# Interface Mutations in a Minibinder for a STAS/SEC14 Domain Protein

The starting design was a 63-residue, three-helix minibinder modelled against a STAS/SEC14 domain-containing protein from Cytophagales. All structures and binding outcomes were predictions, with no experimental measurements behind them.

Target sequence: MPIPIVESQYTSMYYDEEKKLFEQFWYAESKLMTEEDYKQVHLSWVKKLIKHRYNIRRALLDNLHNFFEMSSELQQWHDQHIHQLVVQNLPDGLNLKVAIVASEDFLTQIGIEHTFLKNQQLNSNTYYFTDIREARDWIMKQQV

Starting binder sequence: MTEKELKSKLEKNYLPFLVKYFKKKTKNMSKEEKLELLDKASKLIKEDYPDHPEFIDKMKKFV

Co-folded model of the target and the binder:
């Protein structure tokens, strides 16, 4: 059964230990999110990852309703403060499999892709989908 | 990462998906609406990767 890591009006994150699955869901209220809100939500989840040592081998990131436009500076911040720590604190960060459901907003989706392009370790195992069912089917078939 | 390696990953891993997604998202848009969207996208790409204009130029083929 998935446990909540972070819950907010903008995005929520869950961990399913049986599936070794991190899930993140975005909500339409994200268009009102500030860069400070963004930083605090993501730092909160990384702090819990480090404290609880979640055995995350799969990530499903549902960005369908992600309408938060990221500056290039925030994309760099995310890689430096979130992706680096995630990779460093996972049991096999080089082999983390990531499925991303694309945002309905094309410009938001470009920012998401640019953020993942900055990290070579995550980028090689990240795949994009337009449908959450396809993304979930793919991520659950990955051998971990 | 070298600039060549970044260009290769943009073209190999992300451009085919973005083309597919752009076609789906814009199928009912006018040519002018598609070009406006690509102009906004170009500005975002230039902020991050000023040396990769070919990424947007390939997208223009689907306008």
């Amino acid at each position: 059964m998935p446990i909540p890591i972070v819950e907010s009006q903008y995005t929520s994150m869950y961990y399913d230990e049986e599936k070794k699955l991190f899930e993140q869901f975005w909500y339409a209220e994200s268009k009102l999110m500030t860069e400070e809100d963004y930083k605090q939500v993501h730092l909160s989840w990384v702090k819990k990852l480090i404290k609880h040592r979640y055995n995350i081998r799969r990530a499903l990131l549902d960005n369908l309703h992600n309408f938060f436009e990221m500056s290039s500076e925030l994309q760099q911040w995310h890689d430096q403060h979130i992706h680096q720590l995630v990779v460093q604190n996972l049991p096999d960060g080089l082999n983390l499999k990531v499925a991303i459901v694309a945002s309905e907003d094309f410009l938001t989706q470009i920012g998401i892709e640019h953020t993942f392009l900055k990290n070579q370790q995550l980028n090689s195992n990240t795949y994009y989908f337009t449908d959450i069912r396809e993304a979930r089917d793919w991520i659950m078939k990955q051998q971990v | 990462m070298t600039e060549k390696e970044l260009k290769s990953k943009l073209e190999k891993n992300y451009l085919p998906f973005l083309v597919k997604y752009f076609k789906k998202k814009t199928k009912n848009m006018s040519k002018e609406e598609k070009l406006e969207l690509l102009d906004k996208a170009s500005k975002l790409i230039k902020e991050d990767y000023p040396d990769h204009p070919e990424f947007i130029d390939k997208m223009k083929k689907f306008v």

The binder's first helix lay across a helix and a strand of the target, with Tyr14, Phe17 and Tyr21 spanning the surface from the target's Leu117 and Tyr128 to its Phe106. The second helix ran past the target's Leu107 and His114, and the third touched Phe106. Each step mutated the binder and was compared with the baseline, the best design up to that point.

## 1. Leu37Asn and Met59Lys

Against the baseline, the Leu37Asn and Met59Lys variant was predicted to bind more weakly. Leu37, in the second helix, had rested on the target's Phe106 and Leu107, and Met59, in the third, on Phe106. The variant could not be placed reliably. Polar groups probably suited this hydrophobic patch poorly, although neither mutation could be blamed individually.

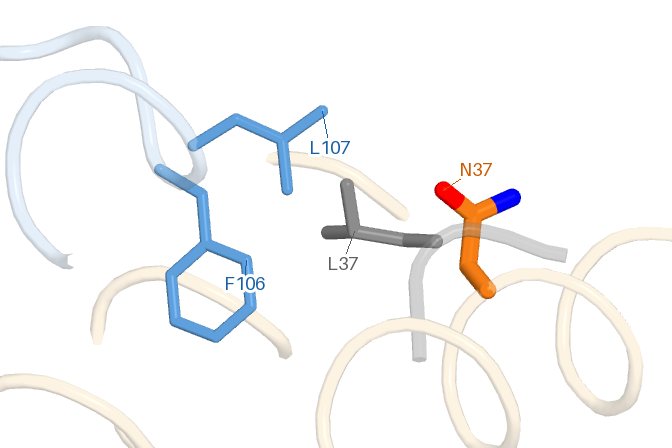
Leu37Asn beside the target's Phe106 and Leu107, with the old side chain gray, the new one orange and target residues blue. These views use one predicted model apiece and draw its polar contacts as dashes; the text goes by what most predictions agree on, which may be fewer bonds.

## 2. Asp48Asn

Introduced into the binder, Asp48Asn greatly improved the predicted affinity and was carried forward. Asp48, at the end of the second helix, had hydrogen-bonded to the target's Ser72 and His114. Asn48 gave up Ser72, packed against His114 and made a backbone hydrogen bond with it, while the binder's Tyr49 gained a bond to the His114 backbone. A neutral amide costs less to bury than a carboxylate, which may explain the gain.

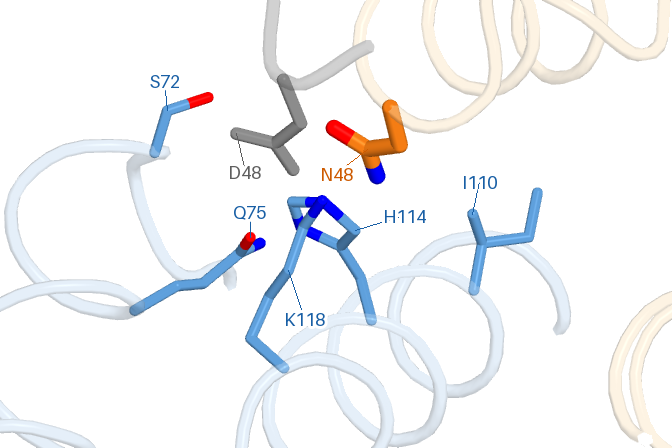
Asp48Asn with the target's Ser72, Gln75, Ile110, His114 and Lys118.

## 3. Leu44Tyr

The result for Leu44Tyr was a sharp deterioration in predicted binding. Leu44, in the second helix, had nestled against the target's Leu107 and Ile110, whereas the tyrosine variant had no dependable binding arrangement. A long, rigid ring may have been too bulky for the space between the helices.

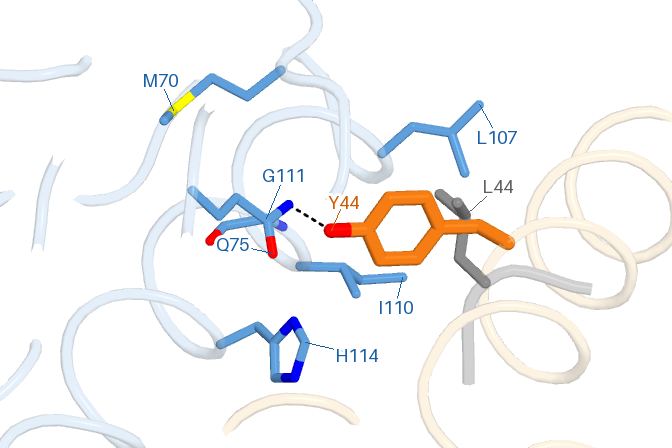
Leu44Tyr with the target's Met70, Gln75, Leu107, Ile110, Gly111 and His114.

## 4. Phe17Ser

With Phe17Ser present, the binder's modelled hold loosened greatly. Phe17, midway along the first helix, had covered the target's Ala102, Tyr128, Phe129 and Thr130. No convincing complex emerged with serine, presumably because so small and polar a side chain could not replace the ring's broad surface.

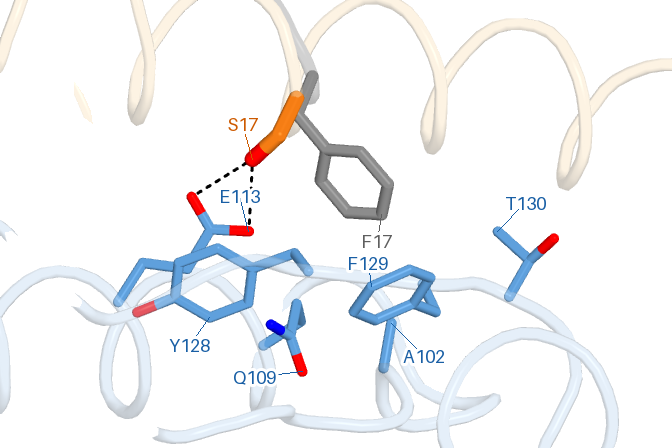
Phe17Ser with the target's Ala102, Gln109, Glu113 and Tyr128 to Thr130.

## 5. Tyr14Phe and Phe17His

Relative to the baseline, the Tyr14Phe and Phe17His variant was predicted to bind far more weakly. Phe14 retained the target's Leu117, Asn123 and Tyr128 but lost Glu113. His17 hydrogen-bonded to Glu113 and stayed on Tyr128, yet left Ala102, Phe129 and Thr130. The new bond apparently did not repay the lost packing, though the two mutations' shares remained unresolved.

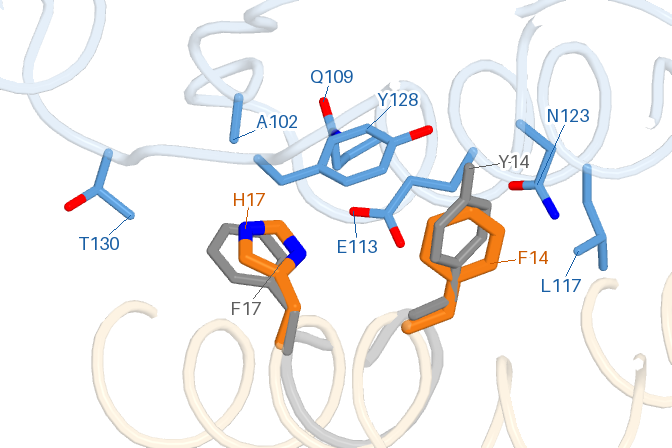
Tyr14Phe and Phe17His among target residues including Ala102, Glu113, Leu117, Asn123 and Tyr128.

## 6. Met1Phe and Asn13Arg

Together, Met1Phe and Asn13Arg improved the computed affinity, and both entered the baseline. The terminal Met1 had touched the target's Gln120, Asn123 and Ser124, while Phe1 made no lasting contact in this model. In the first helix, Asn13 had not engaged the target, but Arg13 reached the backbone of Asn123 and Thr126 and lay against Tyr127. Arginine's length and hydrogen-bond donors suit exposed backbone carbonyls, although this step did not separate the two contributions.

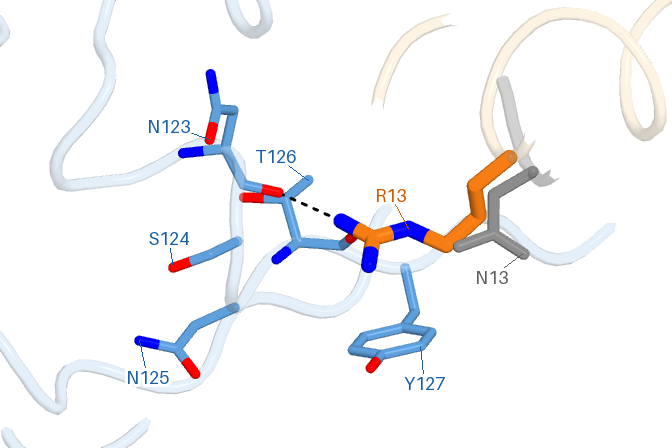
Asn13Arg beside the target segment from Asn123 to Tyr127.

## 7. Arg13Asn and Tyr49Phe

The outcome for Arg13Asn with Tyr49Phe was a steep fall in predicted binding. Restoring asparagine removed the contacts of position 13 with the target's Asn123, Thr126 and Tyr127. In the loop after the second helix, Phe49 packed against the target's His114 and Leu117 but lacked the tyrosine's bond to the His114 backbone. The binder's Tyr14 also shifted from Asn123 to Gln109 on the target. Either mutation, or both, could have been responsible.

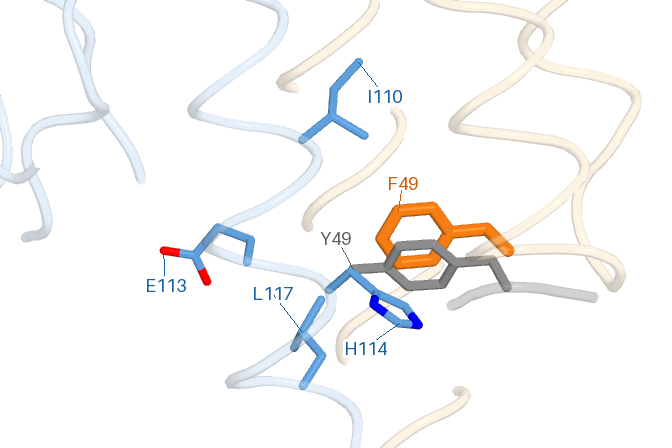
Tyr49Phe with the target's Ile110, Glu113, His114 and Leu117.

## 8. Tyr21Thr

Once Tyr21Thr was introduced, the binder's predicted grip slackened considerably. From the first helix, Tyr21 had contacted the target's Ala102, Ser103, Phe106, Gln109 and Thr130 and hydrogen-bonded to the Ser103 backbone. Threonine kept only Phe106, and the binder's Tyr14 and Leu18 also lost contacts. Although threonine has a hydroxyl, it probably lacked the reach to span this site.

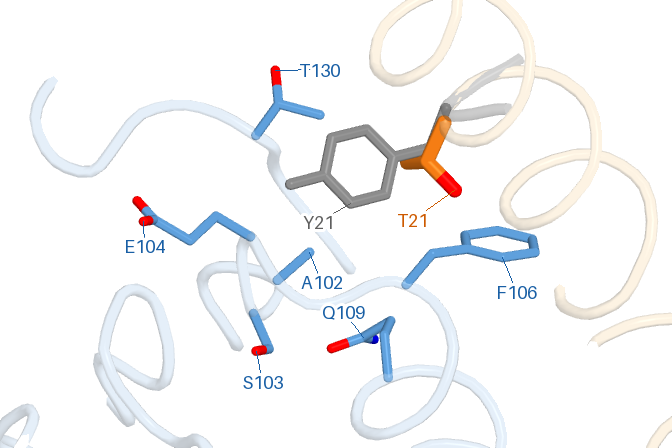
Tyr21Thr with the target's Ala102, Ser103, Glu104, Phe106, Gln109 and Thr130.

## 9. Phe22Leu and Leu44Arg

Compared with the baseline, the Phe22Leu and Leu44Arg variant was expected to bind much less tightly. In the first helix, Leu22 only grazed the target's Phe106, against which Phe22 had rested. Arg44 kept the target's Leu107 and Ile110 and added a salt bridge to Glu69. Further away, the binder's Arg13 left the target's Tyr127, and Tyr14 lost its bond to Asn123. The salt bridge apparently could not offset the disruption, whose source was not isolated.

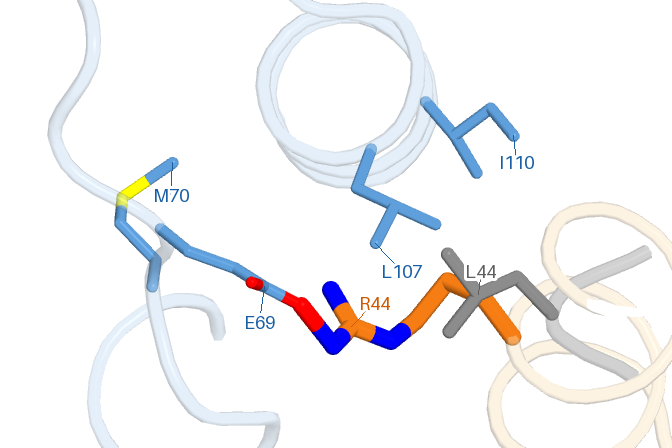
Leu44Arg with the target's Glu69, Met70, Leu107 and Ile110.

## 10. Leu10Ile

Placed in the first helix, Leu10Ile raised the predicted affinity and joined the baseline. Both side chains packed against the target's Leu117, and some contacts elsewhere disappeared, including the bond from the binder's Tyr49 to the target's His114 backbone. The contacts therefore did not explain the gain; isoleucine's earlier branching may simply have fitted better.

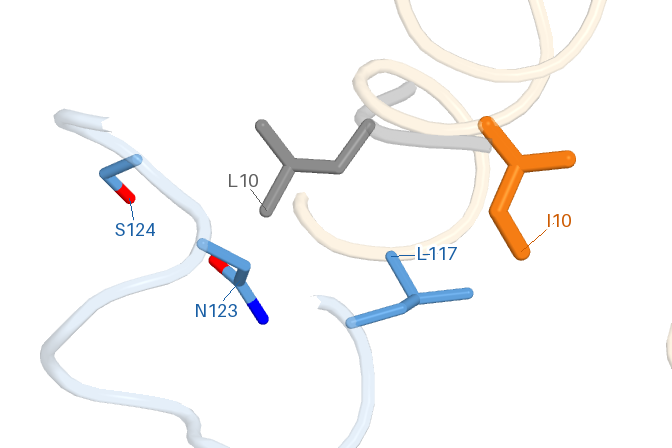
Leu10Ile with the target's Leu117, Asn123 and Ser124.

## 11. Leu18Ile

For Leu18Ile, the finding was a decline in predicted binding. Both residues, in the middle of the first helix, touched the target's Phe106, Ile110 and Glu113, so the contacts offered no explanation. The same exchange had helped at position 10, suggesting that the preferred branching depended on local shape.

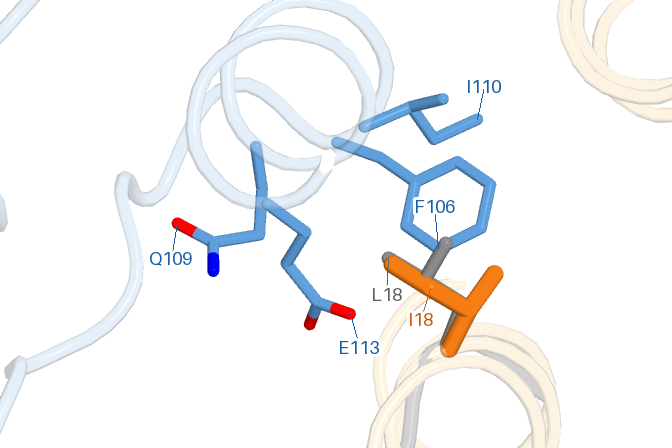
Leu18Ile with the target's Phe106, Gln109, Ile110 and Glu113.

## 12. Phe17Leu

With Phe17Leu in place, the computed hold on the target became far looser. Phe17 had still covered the target's Ala102 and Tyr128 to Thr130, but the leucine variant found no reliable position. Taken with the serine and histidine variants, this suggested that the site needed a broad, nonpolar ring and that hydrophobicity alone was insufficient.

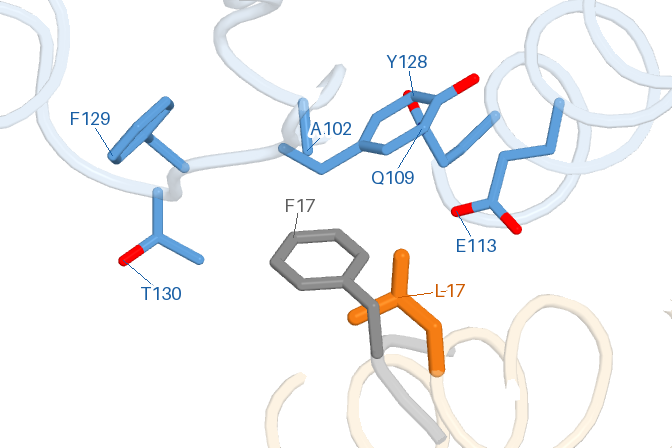
Phe17Leu with the target's Ala102, Gln109, Glu113 and Tyr128 to Thr130.

## 13. Ile45Ala

Set against the baseline, the Ile45Ala variant was predicted to bind much more weakly. Ile45, in the second helix, had leaned on the target's Ile110, while alanine made no persistent contact. The binder's distant Leu6 and Lys9 also lost the target's Leu117 and Ser124, respectively. Isoleucine may thus have supported the arrangement of the binder's helices as well as touching the target.

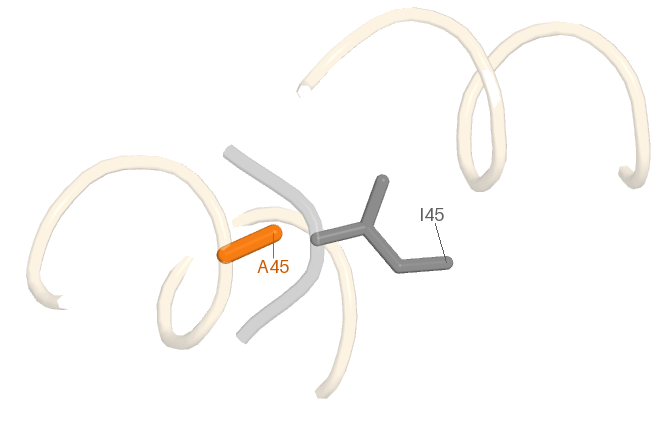
Ile45Ala, with the previous binder superimposed on the new pose and no target residue near enough to be drawn.

## 14. Leu44Phe

Introducing Leu44Phe severely compromised the modelled affinity. Leucine had fitted against the target's Leu107 and Ile110, but phenylalanine, like tyrosine, yielded no trustworthy complex. The shared ring, more than tyrosine's hydroxyl, was therefore the likely obstacle. The flexible arginine had at least been accommodated here, albeit in a poorly performing double mutant.

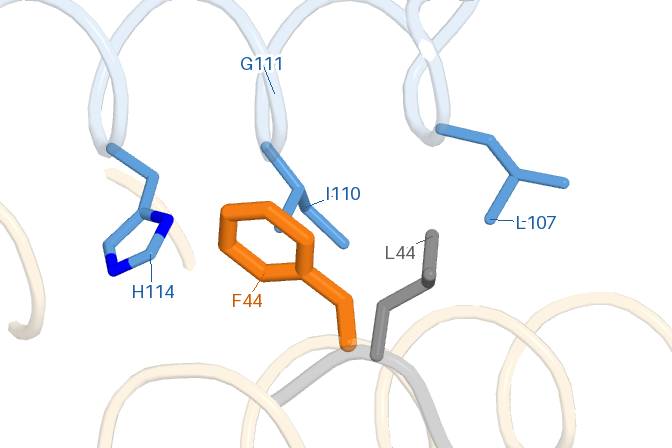
Leu44Phe, superimposed on the earlier design's pose, with the target's Leu107, Ile110, Gly111 and His114.

## 15. Arg13His

The consequence of Arg13His was a large drop in predicted binding. By now Arg13 hydrogen-bonded to the target's Tyr127 and to the backbone of Asn123, Ser124 and Thr126. Histidine kept only the packing on Tyr127, and new bonds from the binder's Lys9 to the same loop did not compensate. This single mutation supported a role for arginine itself, probably through its reach and multiple donors.

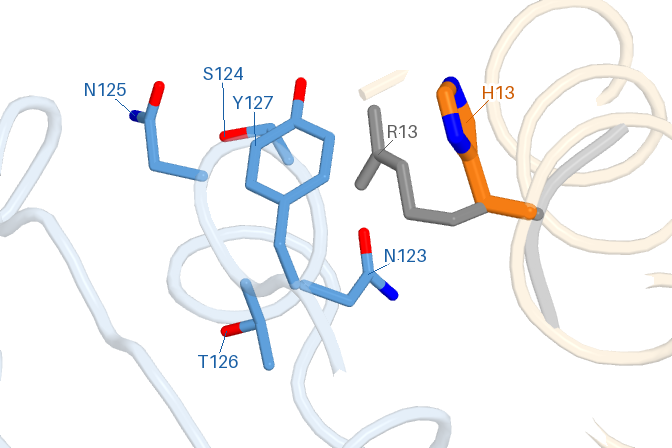
Arg13His beside the target segment from Asn123 to Tyr127.

## 16. Tyr14His

With Tyr14His present, the binder's hold was predicted to loosen markedly. Tyr14 had packed against the target's Glu113, Leu117, Asn123 and Tyr128 and bonded to the Asn123 backbone. Histidine kept Leu117 and Tyr128, gaining a hydrogen bond to the latter, but lost Glu113 and Asn123. The smaller ring apparently could not both fill the site and reach the loop.

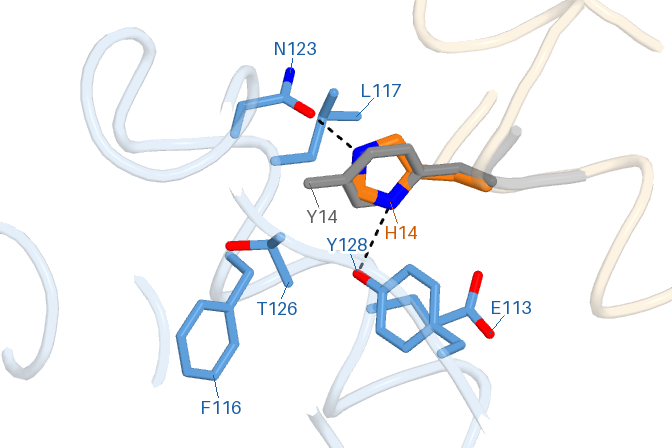
Tyr14His with the target's Glu113, Phe116, Leu117, Asn123, Thr126 and Tyr128.

## The final design and the target's preferences

The best design was the baseline established at step 10, carrying Met1Phe, Leu10Ile, Asn13Arg and Asp48Asn. Its interface was modelled with confidence, and it was predicted to bind far better than the starting design.

Final binder sequence: FTEKELKSKIEKRYLPFLVKYFKKKTKNMSKEEKLELLDKASKLIKENYPDHPEFIDKMKKFV

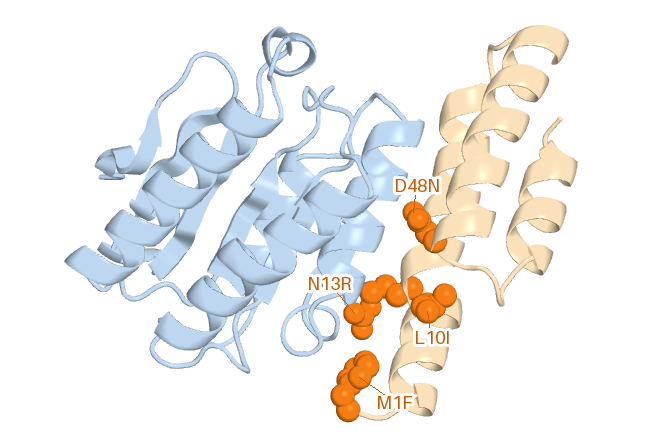
The final complex, with the target pale blue, the binder pale orange and side chains that differ from the start shown as orange spheres.

The predictions favored large aromatic residues along the binder's first helix: Tyr14 between the target's Leu117 and Asn123, Phe17 over Ala102 and Tyr128, and Tyr21 beside Ser103 and Phe106. They also favored the long Arg13 for bonding to the target's backbone around Asn123 to Thr126. Aliphatic shape mattered, with isoleucine preferred at binder position 10 and leucine at 18.

On the second helix, the models favored Leu44 and Ile45 against the target's Ile110, and neutral Asn48 over aspartate beside His114. The case for keeping the binder's Phe22, Leu37 and Met59 around the target's Phe106, and for Phe1 and Tyr49, rested only on paired mutations. The predictions argued against shrinking the aromatic anchors or Ile45, shortening Arg13, placing a ring at position 44, and giving up broad packing for an isolated hydrogen bond or salt bridge.